# Minibinder substitutions against DNA-directed DNA polymerase

The target is DNA-directed DNA polymerase.

Target sequence: MLHVDLDQFIAAVEILRRPELAGRPVIVGGRGDPTERAVVSTASYEARAFGVGSGMPLRVAARKVPDAVFLPVDAEAYLAASDTVMGTLKARPGAVVQVLGWDEAFVGVETEDPEAYAKDLQAAVLEAARLHCSVGIGDTLIRAKNATDFGKPAGIFRLTARNWLDVMGARPTKELWGVGNRISARLAKLGISTVAELAAADPQALVPEFGPKMGPWYAQLGRGDGTAEVDDTPWVARGHSRETTFQQNLTEPEQVLDAVRQLTADVLKDVAAEGRPVIGLTLKVRYAPFTTKTHARKIPETADGGEVLARALDLAAAIEPGRPIRLLGLRAEMTMPDDARKGHTPTRGGW

Starting binder: MDDFFDFDDDFDDDDEFDDSFRDLDEDFKWLLKSLGGGGGYRLFLRNLFKEFLQNFKKFFKENDDEDLKEEIEEYLEDIMDFFQQLAEFFQRRR

The predicted pose of the binder on its target:
């Protein structure tokens, strides 16, 4: 199987639109204004070389890289580019595709030459989307996912049972996909600091610290073992939501009701496109300065937009009078088709 | 809830802004409930969210900037706005 990861995806999309940005530090976040109270969403490799990364306040990034080009987040452009890439992957011979996000997917394929398949895949993506991608090859999802890091940028790398420990064994456990700093620290307390040490660990010895499910699962990650199947089961939304952050906090009851009406209208547009009846509503309220409450209610199954609106306005009665409102959100939960749940078992690890 | 946060909780709560980070985590959990099933998408979003939040905490602590401390909630709200947009990708393009 393959793991496909688009190289600096958002920045690469921006460079396609403005080729003069190539080779420059590019920072994408908020409205592209470094004086704004916003964070970096992503940065070009040139900006990352100065220590800029996701989550960094834009003001901090601007001090670190004064010559950087700051751009707004343009989700529509990124979604369009992602659709082109994912469509290209799904069109590859024998491909089973699990989309993981905007910029990465697993590709399950049976081939005698996975490196040749990966090269053809990279060429197809470059032709269709003008984007470079890195490809990890493995016989399990963890091996494919971790292999990608060794081929970046624009490269291919393969992990197998044979070379797993040679490549990964001496590395800290936090380099495993699914093991962060806290889990790595907890493993270290058990005398496990490297991937090789985790691979050699008795799975049952991890149970006191991590529980009967996760303990054995971490041992499995250490060995590079696990599932060898890509899951292309179609995802069916359970609901749709919309929210609004107000430029000026709402203080008047009629302003609040008008906002709920507008949110309901927007949600119902999405629900109508989905074509399934509503069975529940959740109202999210953020009071100034920053206190969030939610109010949920099951409702009798309905396809009637007027009924949904009436029930949303009923929920607005839970809003505390006299408190300024910074944000309102509404979510409608819909009926689920019976076949959308069969064979689907969410897990804590999700792996 | 048998949710995504049981196996890796990197949110250190000895920070003086613990309530703000906890409120953001609760808001993110609400977002994940909105998405419903789909193990791959939820795991991706959760891991990316933890990365954003861990990096924000690091940069926030390393930069002794009183304006950042006074406006922490606006920065956290921007993080959530990004994740709301990303979650809409999964809902609309299945």
């Amino acid at each position: 199987m393959l793991h496909v990861d688009l190289d600096q995806f958002i920045a690469a999309v921006e460079i396609l639109r403005r080729p003069e940005l190539a080779g420059r530090p590019v920072i994408v976040g908020g409205r592209g204004d470094p004086t704004e109270r916003a964070v970096v969403s992503t940065a070009s490799y040139e900006a990352r070389a100065f220590g800029v990364g996701s989550g960094m306040p834009l003001r901090v990034a601007a001090r670190k890289v004064p010559d950087a080009v700051f751009l707004p987040v343009d989700a529509e452009a990124y979604l369009a580019a992602s659709d082109t890439v994912m469509g290209t992957l799904k069109a590859r011979p024998g491909a089973v595709v699990q989309v993981l996000g905007w910029d990465e997917a697993f590709v399950g394929v049976e081939t005698e030459d996975p490196e040749a398949y990966a090269k053809d895949l990279q060429a197809a993506v470059l032709e269709a989307a003008r984007l470079h991608c890195s490809v990890g090859i493995g016989d399990t999802l963890i091996r494919a996912k971790n292999a990608t890091d060794f081929g970046k940028p624009a490269g291919i790398f393969r992990l197998t049972a044979r070379n797993w420990l040679d490549v990964m064994g001496a590395r800290p456990t936090k380099e495993l996909w699914g093991v962060g700093n806290r889990i790595s620290a907890r493993l270290a307390k058990l005398g496990i600091s490297t991937v090789a040490e985790l691979a050699a660990a008795d799975p049952q010895a991890l149970v006191p610290e991590f529980g009967p499910k996760m303990g054995p699962w971490y041992a499995q990650l250490g060995r590079g073992d696990g599932t060898a199947e890509v899951d292309d089961t179609p995802w069916v939304a359970r609901g749709h939501s919309r929210e609004t952050t107000f430029q000026q906090n709402l203080t008047e009851p009629e302003q609040v009701l008008d906002a709920v009406r507008q949110l309901t209208a927007d949600v119902l547009k999405d629900v109508a496109a989905e074509g399934r009846p509503v069975i529940g509503l959740t109202l999210k309220v953020r009071y100034a300065p920053f206190t969030t409450k939610t109010h949920a209610r099951k409702i009798p199954e309905t396809a009637d937009g007027g009924e949904v609106l009436a029930r949303a306005l009923d929920l607005a009665a839970a809003i505390e009078p006299g408190r300024p409102i910074r944000l309102l959100g509404l979510r409608a939960e819909m009926t689920m088709p019976d076949d959308a749940r069969k064979g689907h078992t969410p897990t804590r690890g999700g792996w | 809830m048998d949710d995504f946060f049981d196996f890796d909780d990197d949110f250190d709560d000895d920070d003086e802004f613990d309530d703000s980070f906890r409120d953001l985590d609760e808001d993110f959990k609400w977002l994940l409930k909105s998405l419903g099933g789909g193990g791959g998408y939820r795991l991706f979003l959760r891991n990316l969210f933890k990365e954003f939040l861990q990096n924000f905490k690091k940069f926030f602590k390393e930069n002794d900037d009183e304006d950042l401390k006074e406006e922490i909630e606006e920065y956290l709200e921007d993080i959530m706005d990004f994740f709301q947009q990303l979650a809409e990708f999964f809902q609309r393009r299945r």

All structures here are computed, and every effect on binding is a prediction rather than a measurement.

## 1. L35M, Y75N, Q84G

With L35M, Y75N and Q84G, predicted affinity is lower, so the starting design remains the baseline. In binder helix 3, Y75 lies against target R37, A38 and P57 and hydrogen-bonds to R59; the smaller N75 reaches only A38 and V39. G84 loses target E243, while M35 still meets target W235. The missing ring or a helix-weakening glycine could be responsible.

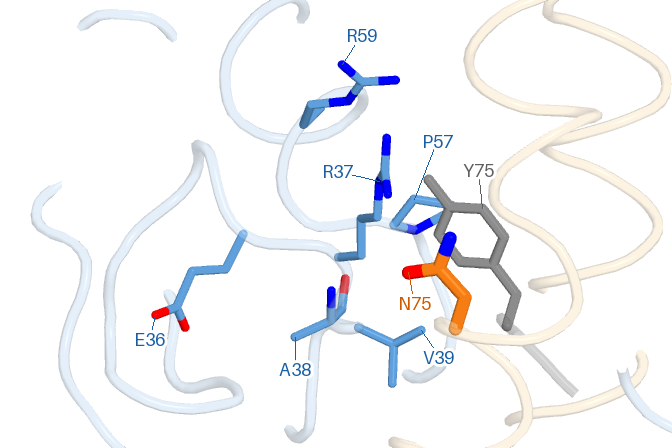
Y75N near target R37, A38, P57 and R59, with the old side chain gray, the new one orange and target residues blue. These views use one predicted model apiece and draw its polar contacts as dashes; the text goes by what most predictions agree on, which may be fewer bonds.

## 2. F7A, D9S, D67W

F7A, D9S and D67W leave predicted affinity about the same and are dropped. In the binder's opening loop, A7 grazes target R348, and S9 keeps a backbone hydrogen bond to target R182 without the salt bridge. W67 exchanges a salt bridge with target R59 for packing against R59 and V60, perhaps an even trade.

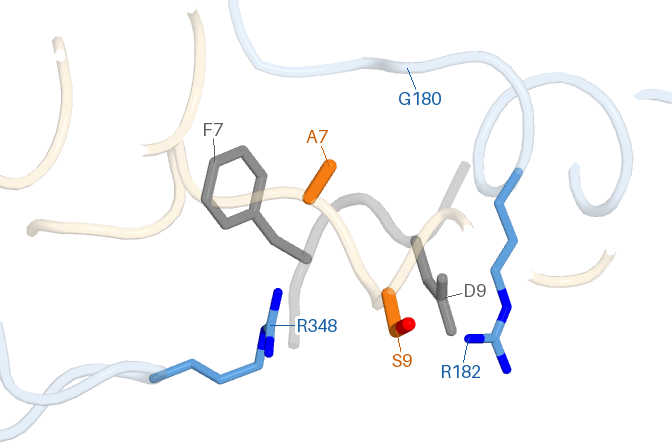
F7A and D9S near target R182 and R348, with the old binder overlaid on the new pose.

## 3. F59Y, E73Q, Q91N

Predicted affinity hardly changes with F59Y, E73Q and Q91N, and the baseline stands. The ring at binder position 59, in helix 2, moves from target M56 to P57 and V60. Q73 retains target F290. N91 leaves target W235 for A237 and H240 while preserving a hydrogen bond to the G239 backbone.

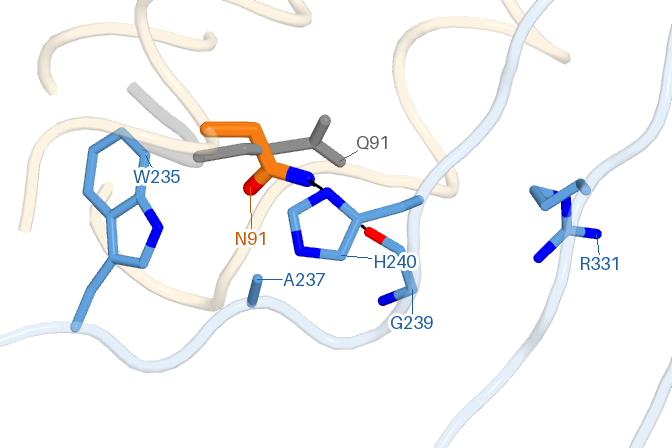
Q91N among target W235, A237, G239 and H240.

## 4. D9E, L43Y, Q85W

The candidate carrying D9E, L43Y and Q85W has essentially unchanged predicted affinity and is set aside. E9 lets go of target R182, Y43 loses target W351 but hydrogen-bonds to W177, and W85 newly reaches target A75. The pose shifts, and gains may offset losses.

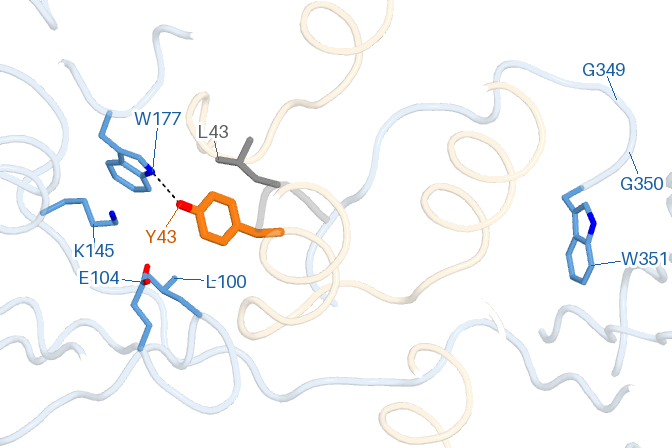
L43Y beside target W177 and W351.

## 5. F56L, L86R, E88M

Combining F56L, L86R and E88M is predicted to impair binding, so none is kept. L56 retains target P57 but loses V39, and M88 only brushes target R242. R86 stays against target W102 and adds a salt bridge to D103, which may not repay the cost of placing a charge where leucine packed.

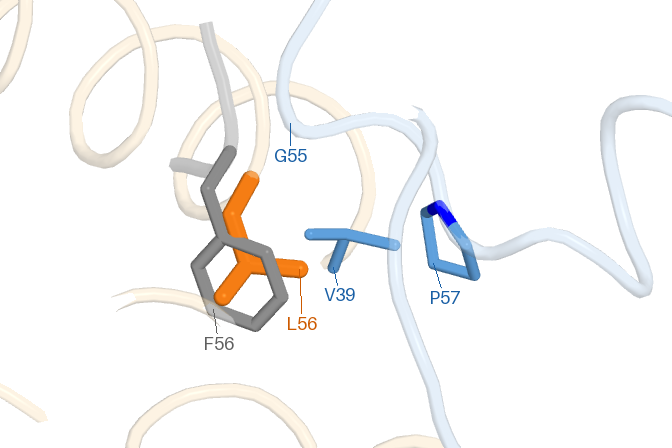
F56L beside target V39, G55 and P57.

## 6. D9W, E74Y, R94V

D9W, E74Y and R94V have little net effect on predicted affinity, leaving the baseline in place. W9 loses target R182. Y74 gives up a salt bridge to target R37 but spreads its ring across R37, F290 and R326. V94 removes both an attraction to target E274 and a likely repulsion from R276, which may cancel.

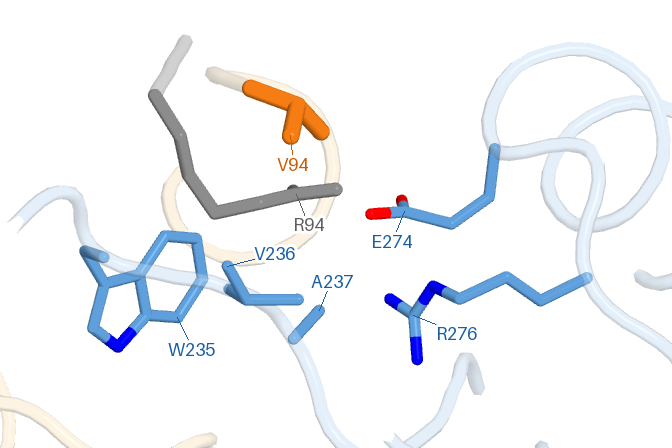
R94V near target W235, E274 and R276.

## 7. D9Q, F59Y, D78H

Predicted affinity stays level with D9Q, F59Y and D78H, which are not adopted. Q9 loses the bonds to target R182, and Y59 swaps target M56 for P57. H78 preserves aspartate's hydrogen bond to the target V39 backbone, suggesting that this position does not require a negative charge.

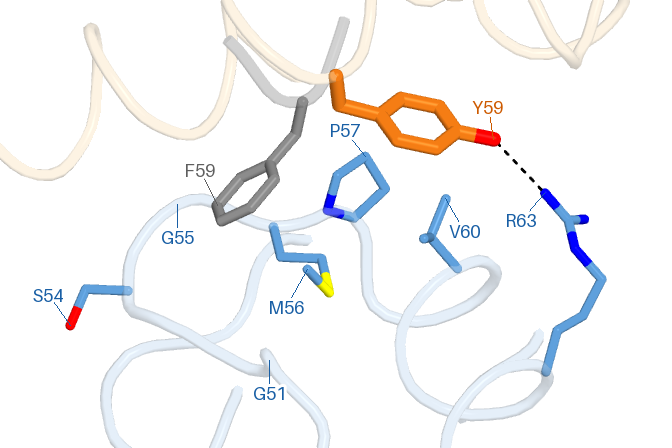
F59Y near target M56, P57 and V60.

## 8. D6E, R42S, E71N

With D6E, R42S and E71N, predicted affinity increases, and this candidate becomes the baseline. Where D6 has no lasting contact, the longer E6 forms salt bridges with target R182 and R186 and rests against I183. N71 replaces a salt bridge to target R37 with a hydrogen bond. Neither R42 nor S42 steadily touches the target. Glutamate's reach is a plausible explanation, though no candidate isolates it.

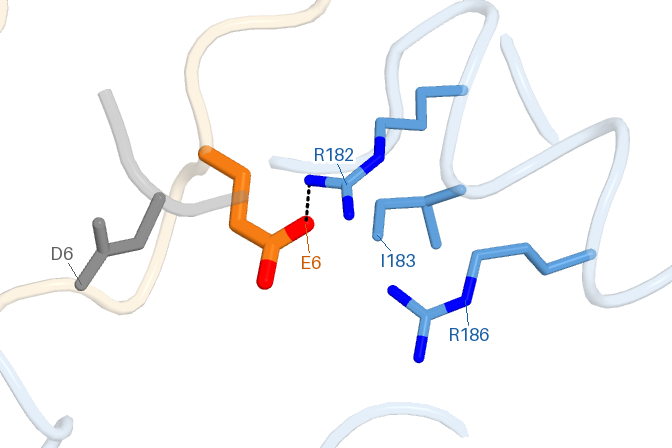
D6E near target R182, I183 and R186, with the old binder overlaid on the new pose.

## 9. F4L, G37W, N63W

F4L, G37W and N63W lower predicted affinity relative to the new baseline and are discarded. L4 finds target P346, W37 only skims target R238, and W63 adds target K64 to the existing V60 contact. Elsewhere, binder Y41 loses target W235, and binder F52 and F56 lose target V39, so the added bulk may disturb packing indirectly.

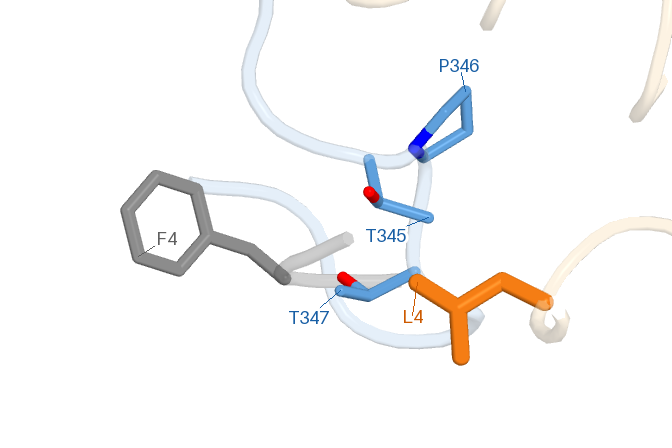
F4L near target P346, with the old binder overlaid on the new pose.

## 10. D3A, E73D, L86K

Predicted affinity decreases sharply with D3A, E73D and L86K, and the baseline holds. Binder position 3 remains peripheral, D73 keeps target F290, and K86 keeps target W102. These contacts do not explain so large a drop, although K86, like R86, may be costly to shield from water. Binder S34 also loses its backbone hydrogen bond with target G239.

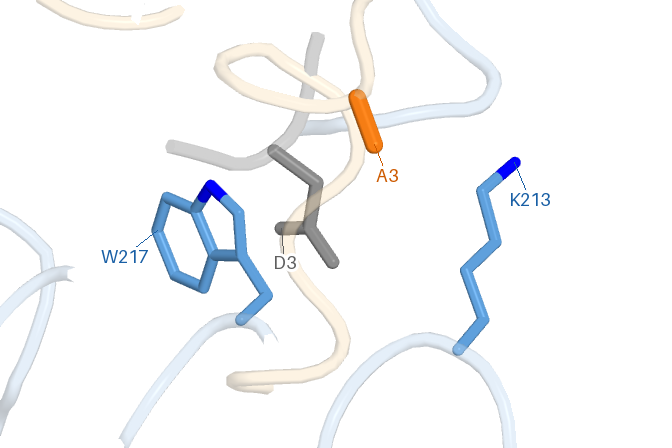
D3A near target K213 and W217, with the old binder overlaid on the new pose.

## 11. G38K, L43D, Q85M

The combination of G38K, L43D and Q85M is predicted to improve binding and is carried forward. M85 settles against target V73 and A75, which glutamine only grazes, while K38 and D43 make marginal contacts. Methionine plausibly suits this small nonpolar patch, but the pose also shifts and binder F90 gains target L79, so the cause is uncertain.

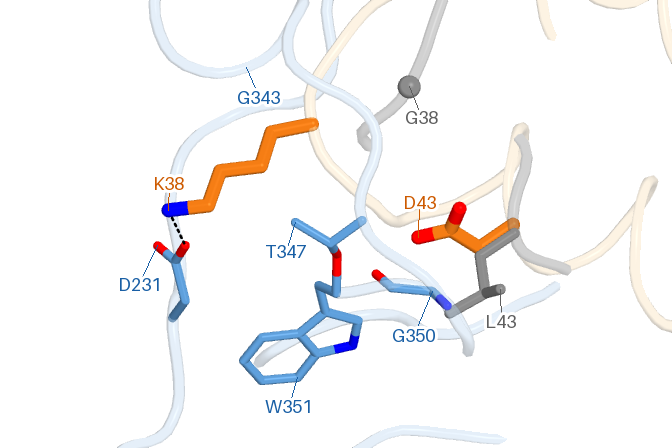
G38K and L43D near target G343 and W351, with the old binder overlaid on the new pose.

## 12. F44R, D67M, Y75M

Predicted affinity is far lower with F44R, D67M and Y75M, so the baseline is retained. R44 trades aromatic packing against target G101 and W102 for salt bridges with D103 and E104. M67 forfeits salt bridges to target R37 and R59, whereas M75 keeps tyrosine's packing partners and adds target V39. The pose shifts, and the new charge pairs apparently cannot cover the losses.

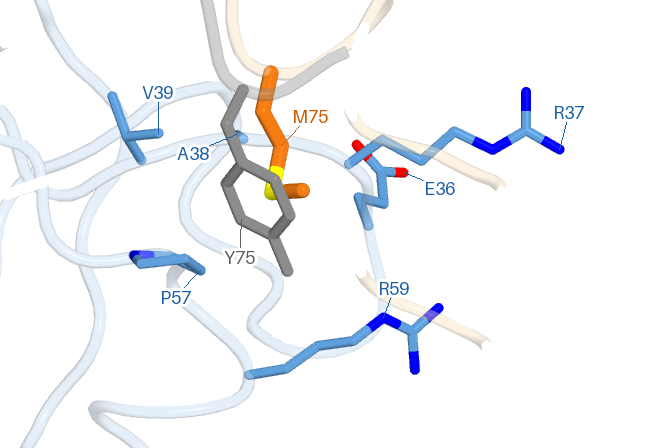
Y75M among target R37, A38, V39 and P57.

## 13. F44D, Q91Y, R92Y

F44D, Q91Y and R92Y together are predicted to impair binding and are not kept. D44 loses the ring's packing and brings a negative charge near target E104. Y91 loses target A237, H240 and the hydrogen bonds to S241, and Y92 leaves target D270. With the pose also moving, any of these could contribute.

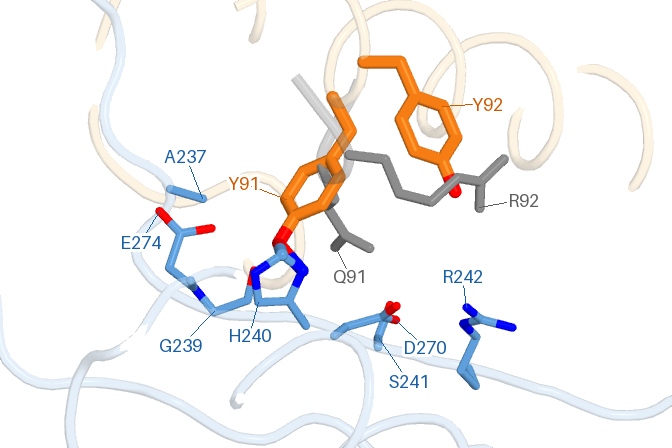
Q91Y and R92Y near target H240, S241, R242 and D270.

## Final design

The best design by predicted affinity is candidate 11, carrying D6E, G38K, R42S, L43D, E71N and Q85M.

Final sequence: MDDFFEFDDDFDDDDEFDDSFRDLDEDFKWLLKSLGGKGGYSDFLRNLFKEFLQNFKKFFKENDDEDLKENIEEYLEDIMDFFQMLAEFFQRRR

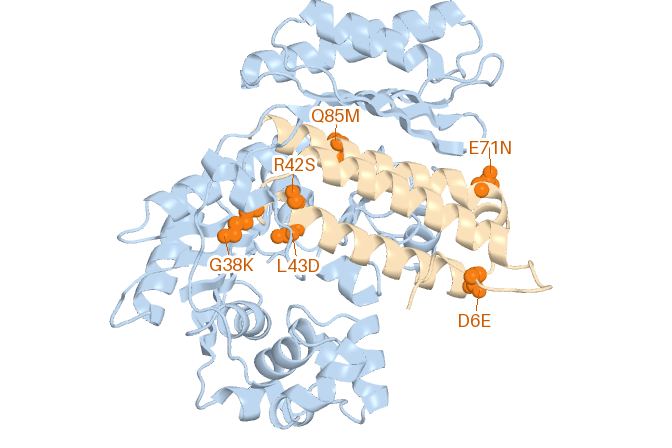
The final complex, with the target pale blue, the binder pale orange and side chains that differ from the start as orange spheres.

## What this target wants

Because the substitutions come in groups, preferences at single positions are inferences. The predictions favor nonpolar packing: binder F44 and L86 against target W102, binder F52, F56 and Y75 around target V39 and P57, and binder M85 against target V73 and A75. Binder W30 and Y41 add aromatic contacts but are never varied.

Acidic side chains suit the target's basic patches, with binder D27 at target K284 and R286, and binder D65, D67 and E74 around target R37, R59 and R63. Individual salt bridges at binder positions 9, 67 and 74 nevertheless appear replaceable, and in the final model binder D3, rather than E6, pairs with target R182.

The predictions disfavor candidates that put a charge at binder position 44 or 86, even when it creates salt bridges, or that remove the aromatic ring at 56 or 75.